# A nanobody against a Psychrobacter KfrA-type protein

How does a binder grip a surface where small hydrophobic patches lie among charged side chains? It has to cover the hydrocarbon without burying polar groups that find no partner. This is the problem posed by a loop and the adjoining helical surface of a KfrA N-terminal DNA-binding domain-containing protein from Psychrobacter. All structures and binding effects described here are computed, and none has been measured.

Target sequence: MLSIEAKSKVKERVVSKAEIRFLEAFERLKSNKPEIVPKGTPVSQNNVAKETGVNPSALRSSRYPELTQKIQKWIEDHKEDVVQKSSRQMMLAQKSKNRDLREQIISLKEQRDKSLSMLVETQSEVIRLTLENQRLKSQIPVVNATRLK

Starting nanobody: QVQLQESGGGLVQAGGSLRLSCAASGHTSSIKTVGWFRQAPGKEREFVGAIIPGYRLISYADSVKDRFTISRDNAKNTVYLEMNNLKPEDTAVYYCAAKLSLLRPFFGPGSYDYWGQGTQVTVSS

A model of the two together, with the target as the first chain:
Amino acid sequence: MLSIEAKSKVKERVVSKAEIRFLEAFERLKSNKPEIVPKGTPVSQNNVAKETGVNPSALRSSRYPELTQKIQKWIEDHKEDVVQKSSRQMMLAQKSKNRDLREQIISLKEQRDKSLSMLVETQSEVIRLTLENQRLKSQIPVVNATRLK
Amino acid sequence: QVQLQESGGGLVQAGGSLRLSCAASGHTSSIKTVGWFRQAPGKEREFVGAIIPGYRLISYADSVKDRFTISRDNAKNTVYLEMNNLKPEDTAVYYCAAKLSLLRPFFGPGSYDYWGQGTQVTVSS
């Protein structure tokens, strides 16, 4: 079992200028005082890298394991605020989508009813014309209709 | 207010060692970074290295990496710069500086809010 004194004696870690620049970007995003990305940009590993002006893939856990761990810990510690905002935003988006779907259902039902009404009318007319066609055919001499050749 | 006082400078032969101390007093809990800078005659103030106690991080200028070591004694509010294998080009007035915000650049002297008066280090051939 490691003693508390052993943990408290962890030495400072020597880091590159690049890691310090990522750290500075992390601090700016935490304080919502970014210089490169827009204000309000959430804290994330990708956004910290963007805030330094370099390729986001440059800040990866394989190269900066301790810094990326601190970023993830900060995000986890503030997860309640993010989850609450996301839940409210999702609820509002769902209500809007539900309204749109209800309007679509009403419109489709009206189209369906109109199409069914037209189908019934068209079927009635087909029946009428079929009977009239049969009536007119019975008035045509059979010899003319059958002997072409 | 933060006050900084350097000590430990002097004359040393090339290859020798010195340890500089930077004692902080006043509102020391507000200090976020302690940096070491040096200024040779006729030159601009140059970053040497700095420590960020809250993150337990240290960074050095490339020219002194491997030869200089920064450490801290929390009980004494003192930061040390241990200089080994000194060269004549290390001759300069060495300053410690305190930065109260992590939002300002780490490496630029303009980012530092409080400065000591400096201590002379002279490395003879």

Residues are numbered sequentially along each chain, not by an antibody scheme. In the starting model, the nanobody's CDR2 pairs backbone to backbone with the target loop at Arg13 and Val15, while CDR3 lies against the helix running through Ile20, Glu24 and Glu27. Every change is made in the nanobody, and each mutant is compared with the parent sequence, the best design up to that point.

## Tyr55Thr

With Tyr55Thr, predicted affinity falls sharply. In the parent sequence, this CDR2 tyrosine rests against the target's Leu23, Glu27 and Lys70 and hydrogen-bonds to Glu27 and Lys30. The mutant has no reliable binding geometry. Threonine keeps a hydroxyl but probably lacks the reach and surface to replace the ring.

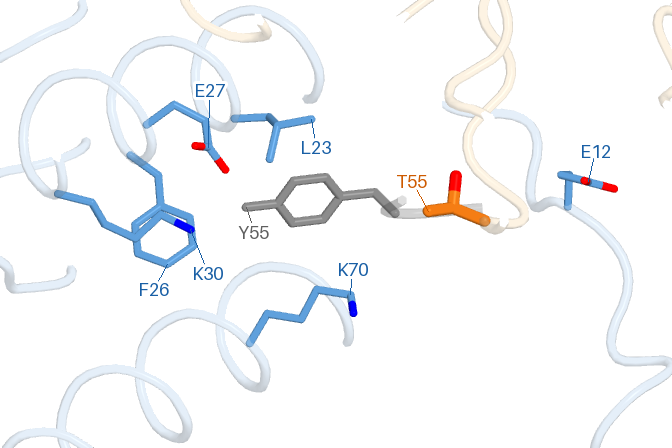
Tyr55Thr laid onto the parent's pose, with the old side chain gray, the new one orange and target residues, including Leu23, Glu27, Lys30 and Lys70, blue. These views use one predicted model apiece and draw its polar contacts as dashes; only those that persist from model to model count as bonds in the text.

## Ile52Val/Ser59Trp

Ile52Val/Ser59Trp brings a steep fall in predicted affinity. In CDR2, Ile52 only grazes the target's Ile20 and Leu23, while Ser59 touches Ile20 and hydrogen-bonds to the Val15 backbone. An indole may be too bulky here, but the mutant cannot be placed with confidence and either change could be responsible.

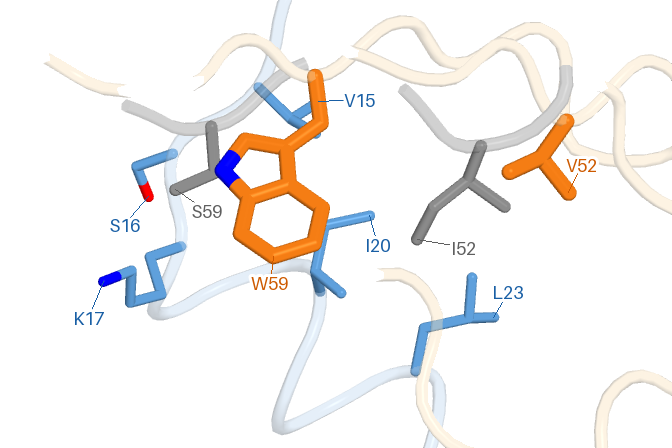
Ile52Val/Ser59Trp near the target's Val15, Ile20 and Leu23.

## Arg104Met/Pro105Leu

Predicted affinity falls a long way for Arg104Met/Pro105Leu. Both original CDR3 residues merely brush the target's Glu24, so direct contacts explain little. Losing a positive charge near that glutamate, or proline's restraint on the loop, might account for the poorly defined complex.

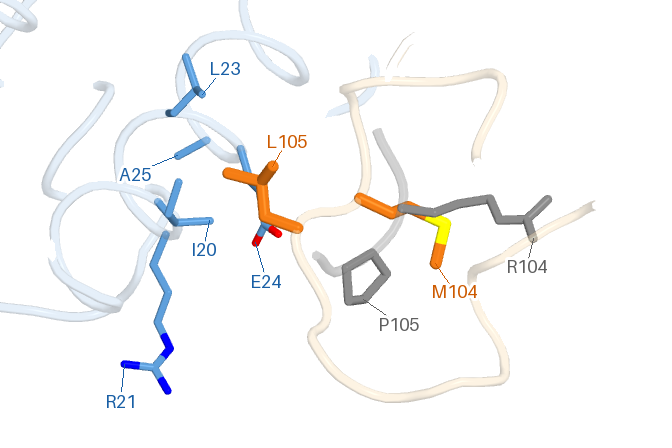
Arg104Met/Pro105Leu laid onto the parent's pose, near the target's Glu24.

## Leu57Ser/Ile58Tyr

For Leu57Ser/Ile58Tyr, predicted affinity again falls sharply. Leu57 of CDR2 lies against the target's Arg13 and Val15, and Ile58 meets Glu12 while its backbone bonds to Arg13 and Val15. No dependable pose emerges. Shrinking one side chain and enlarging the next may unsettle the backbone pairing.

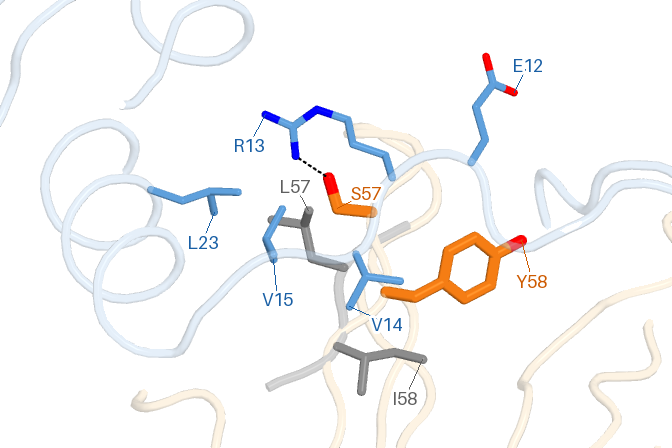
Leu57Ser/Ile58Tyr beside the target's Glu12, Arg13, Val14 and Val15.

## Ile52Leu/Ser59Met

Ile52Leu/Ser59Met makes predicted affinity fall, though less steeply. Leucine reshapes a side chain at the fringe of the target's Ile20 and Leu23, and methionine cannot make serine's hydrogen bond to Val15. With the mutant's placement uncertain, the cause remains open.

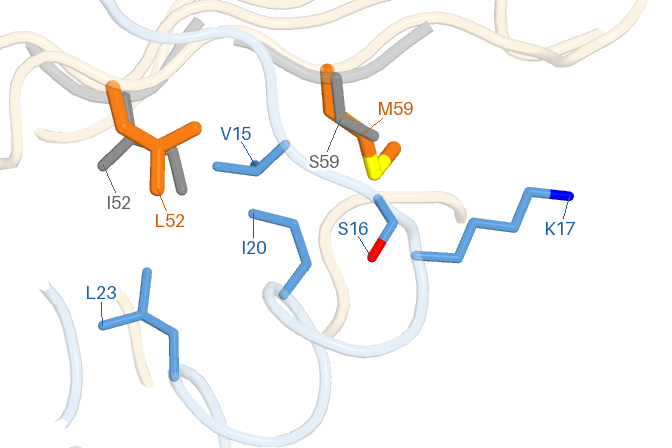
Ile52Leu/Ser59Met near the target's Val15, Ile20 and Leu23.

## Leu103Tyr

Predicted affinity rises with Leu103Tyr. The CDR3 leucine contacts the target's Glu27, Arg28 and Ser31. Tyrosine keeps the first two and trades Ser31 for Lys33, with which it also forms a hydrogen bond. A ring bearing a polar group plausibly suits these long, charged side chains better than plain hydrocarbon. This mutant becomes the parent sequence.

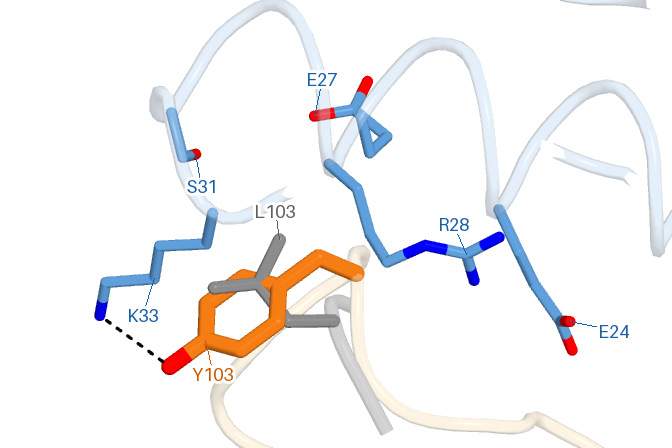
Leu103Tyr among the target's Glu27, Arg28, Ser31 and Lys33.

## Ile58Ser/Phe106Trp

A large fall in predicted affinity follows Ile58Ser/Phe106Trp. Ile58 supports the pairing with the target loop, while Phe106 of CDR3 covers the target's Ile20 and hydrogen-bonds to Glu24 through its backbone. Serine may weaken the first contact and tryptophan may crowd the second, but there is no trustworthy pose to confirm either idea.

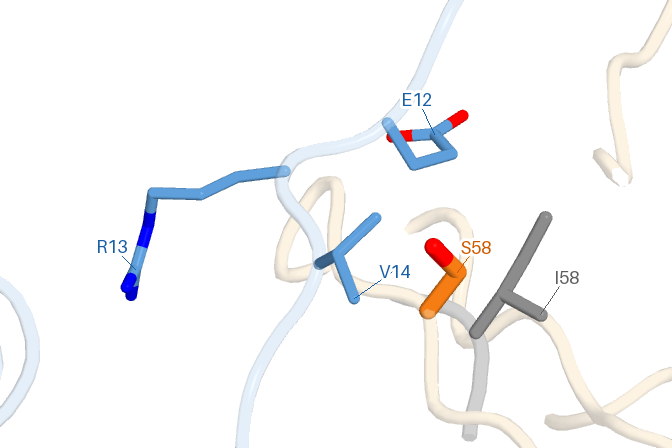
The Ile58Ser change beside the target's Glu12, Arg13 and Val14.

## Ser59Ile/Tyr103His

With Ser59Ile/Tyr103His, predicted affinity rises. Ile59 gives up serine's hydrogen bond but nestles against the target's Val15, Ser16, Lys17 and Ile20. His103 stays against Glu27, Arg28 and Lys33 without tyrosine's hydrogen bond. Broader nonpolar contact at 59 is a plausible source of the gain, although the two effects are not separated. Both changes enter the parent sequence.

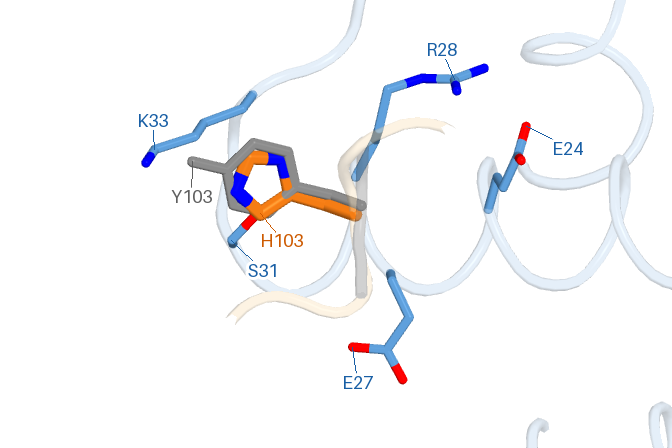
The Tyr103His change near the target's Glu27, Arg28 and Lys33.

## Gly54Ile/Tyr55Glu

Predicted affinity falls for Gly54Ile/Tyr55Glu. Gly54 of CDR2 skims the target's Lys70, whereas Ile54 makes no lasting contact. Glu55 still touches Leu23 and gains a salt bridge to Lys70, but it loses the ring's contact with Phe26 and replaces the hydrogen bond to Glu27 with a close approach of like charges. That repulsion may outweigh the salt bridge, and losing glycine's flexibility could add to the cost.

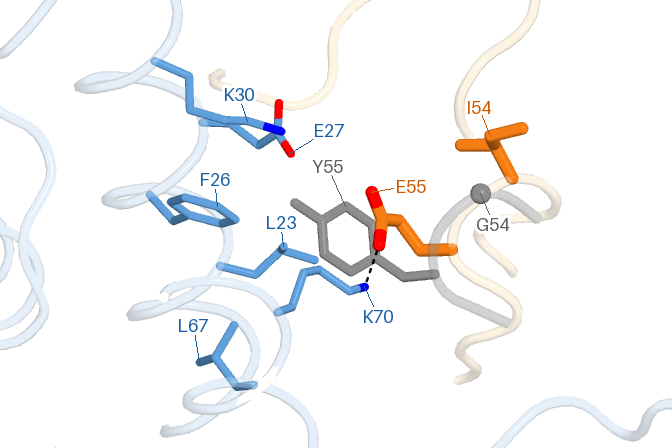
Gly54Ile/Tyr55Glu near the target's Leu23, Phe26, Glu27 and Lys70.

## Tyr55Phe/Arg56Ile

Tyr55Phe/Arg56Ile sends predicted affinity sharply down. Phenylalanine lacks the hydroxyl that bonds to the target's Glu27. Arg56 of CDR2 lies against Glu12 and pairs with the Arg13 backbone, so isoleucine removes a positive charge beside an acid. Either loss may matter, and the mutant's binding mode is unresolved.

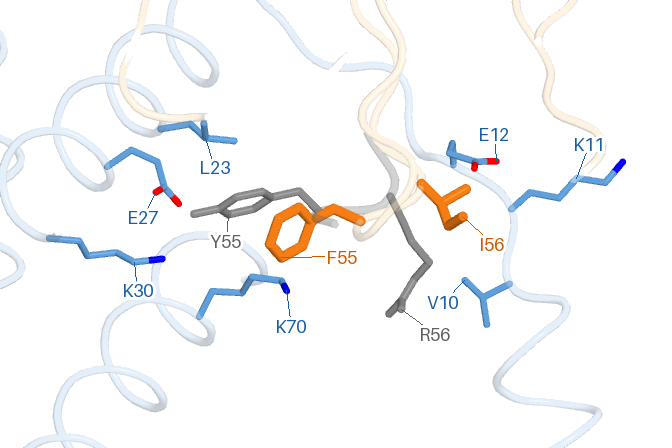
Tyr55Phe/Arg56Ile laid onto the parent's pose, near the target's Glu12, Leu23 and Glu27.

## Tyr55Phe/Ile59Ser

Predicted affinity also falls steeply with Tyr55Phe/Ile59Ser. Phe55 holds on to the target's Leu23 and Lys70 but loses Phe26 and Glu27, hydrogen bond included. Ser59 recovers its bond to Val15 and still touches Ile20, while giving up Ser16 and Lys17. Both mutants carrying Phe55 fare badly, which suggests that the hydroxyl matters, though neither tests it alone.

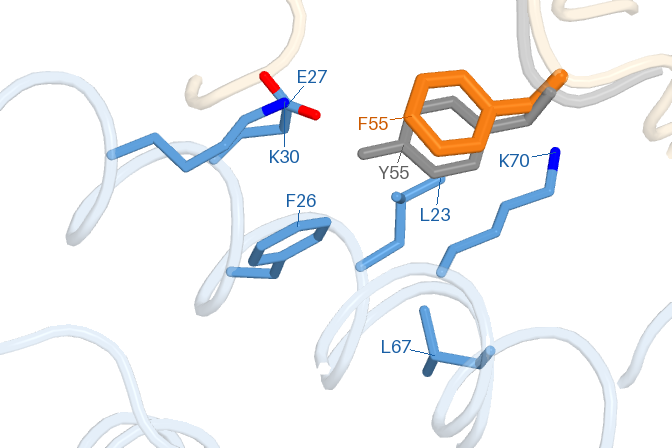
The Tyr55Phe change near the target's Leu23, Phe26, Glu27 and Lys70.

## Ile59Leu/Phe107Tyr

Ile59Leu/Phe107Tyr leaves predicted affinity about level. Leu59 retains only the target's Val15 and Ile20. In CDR3, Phe107 lies against Lys17 and Ile20, but Tyr107 makes no persistent contact. A new salt bridge between the nanobody's Asp62 and the target's Lys17 may offset these losses. The parent sequence is kept.

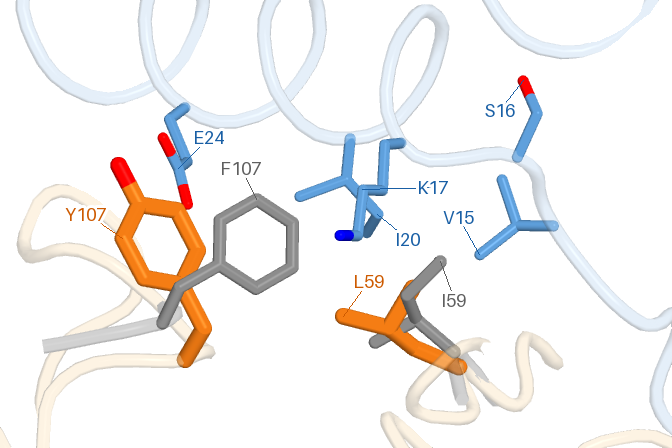
Ile59Leu/Phe107Tyr near the target's Val15, Lys17 and Ile20.

## Phe107Tyr

When Phe107Tyr is made alone, predicted affinity falls. The ring leaves the target's Lys17 and Ile20 and only brushes Arg21. The added hydroxyl seems ill suited to a spot formed by isoleucine and the hydrocarbon stem of lysine. By comparison, Leu59 appears to compensate in the preceding mutant, perhaps by allowing the salt bridge.

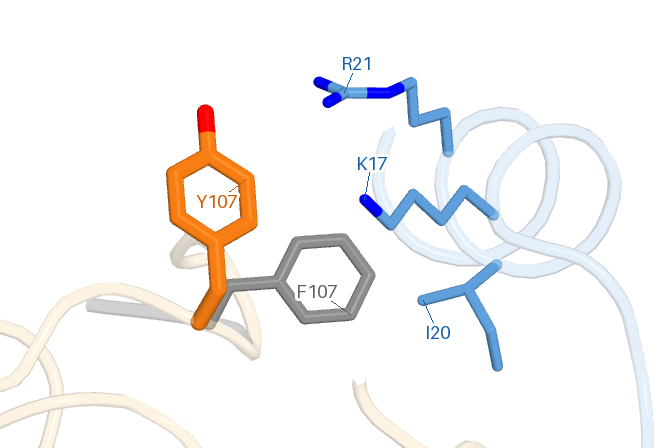
Phe107Tyr near the target's Lys17, Ile20 and Arg21.

## Ile58Val

Predicted affinity is essentially unchanged by Ile58Val. Valine preserves the backbone bonds to the target's Arg13 and Val15, still meets Glu12 and adds Val14, while the nanobody's Arg56 loses its contact with Glu12. Both side chains are β-branched and favor an extended backbone, which may explain the tolerance. The parent sequence retains Ile58.

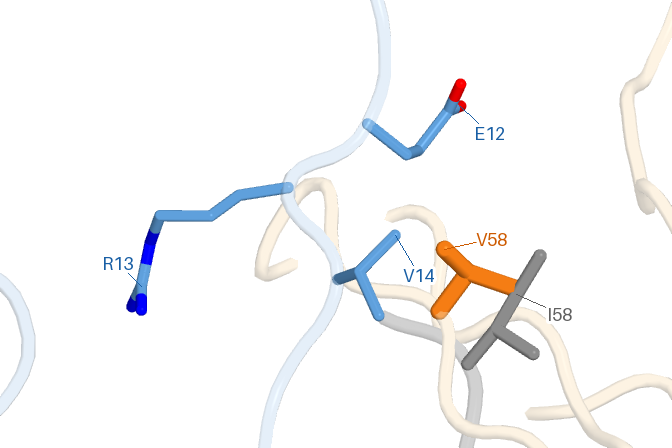
Ile58Val beside the target's Glu12, Arg13 and Val14.

## Pro53Leu/Phe106Ile

Pro53Leu/Phe106Ile gives a rise in predicted affinity. Neither residue at CDR2 position 53 holds a contact with the target. Ile106 keeps the target's Ile20 and Glu24, including the backbone hydrogen bond, but loses Leu23, and the nanobody's Tyr55 no longer presses against Phe26 or Glu27. These contacts do not explain the gain, which might come from a better fit of either loop. Both changes are carried forward.

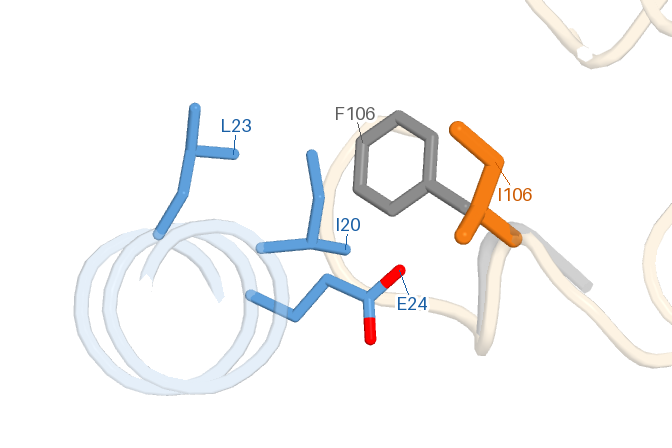
The Phe106Ile change near the target's Ile20, Leu23 and Glu24.

## Ile106Tyr

With Ile106Tyr, predicted affinity falls. Tyrosine makes the same contacts with the target's Ile20 and Glu24, and the nanobody's Tyr55 even settles back against Glu27, so the contacts offer no explanation. A compact side chain may simply fit better than a large ring. Ile106 stays.

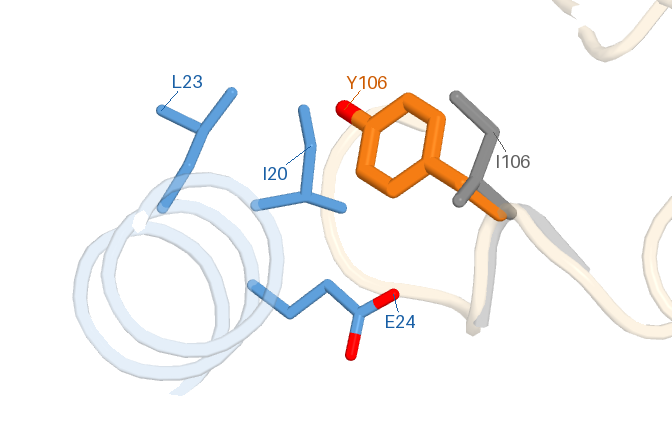
Ile106Tyr near the target's Ile20, Leu23 and Glu24.

## The resulting nanobody

The best design combines Pro53Leu/Ser59Ile/Leu103His/Phe106Ile. Its predicted affinity is far above that of the starting nanobody, and its interface is modelled with confidence.

Final sequence: QVQLQESGGGLVQAGGSLRLSCAASGHTSSIKTVGWFRQAPGKEREFVGAIILGYRLIIYADSVKDRFTISRDNAKNTVYLEMNNLKPEDTAVYYCAAKLSLHRPIFGPGSYDYWGQGTQVTVSS

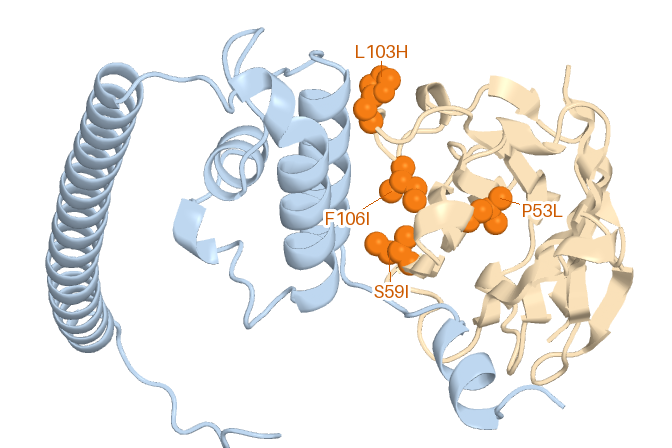
The final complex, with the target pale blue, the nanobody pale orange and side chains that differ from the start as orange spheres.

## What this target asks of a binder

Along the target loop, the predictions favor an extended CDR2, with the backbones of Arg56 and Ile58 bonded to the target's Arg13 and Val15. Leu57 adds nonpolar contact, and position 58 accepts isoleucine or valine. Around this pairing, the nanobody's Ile51 and framework Arg72 meet the target's Glu12, the latter through a salt bridge, and its Tyr60 rests on Val14.

Over the target's Ile20, they favor hydrophobic side chains of moderate size: isoleucine at nanobody positions 59 and 106, and phenylalanine at 107. Near the target's Glu27, they favor rings with polar groups, namely tyrosine at 55 and histidine or tyrosine at 103, alongside Leu102.

The models argue against tyrosine at 106 or 107 and against shortening Tyr55. On the weaker evidence of paired changes, they also discourage an acid or a phenylalanine at 55, tryptophan at 59 or 106, replacing Arg104 and Pro105 together, and large alterations in side-chain shape from 56 to 58.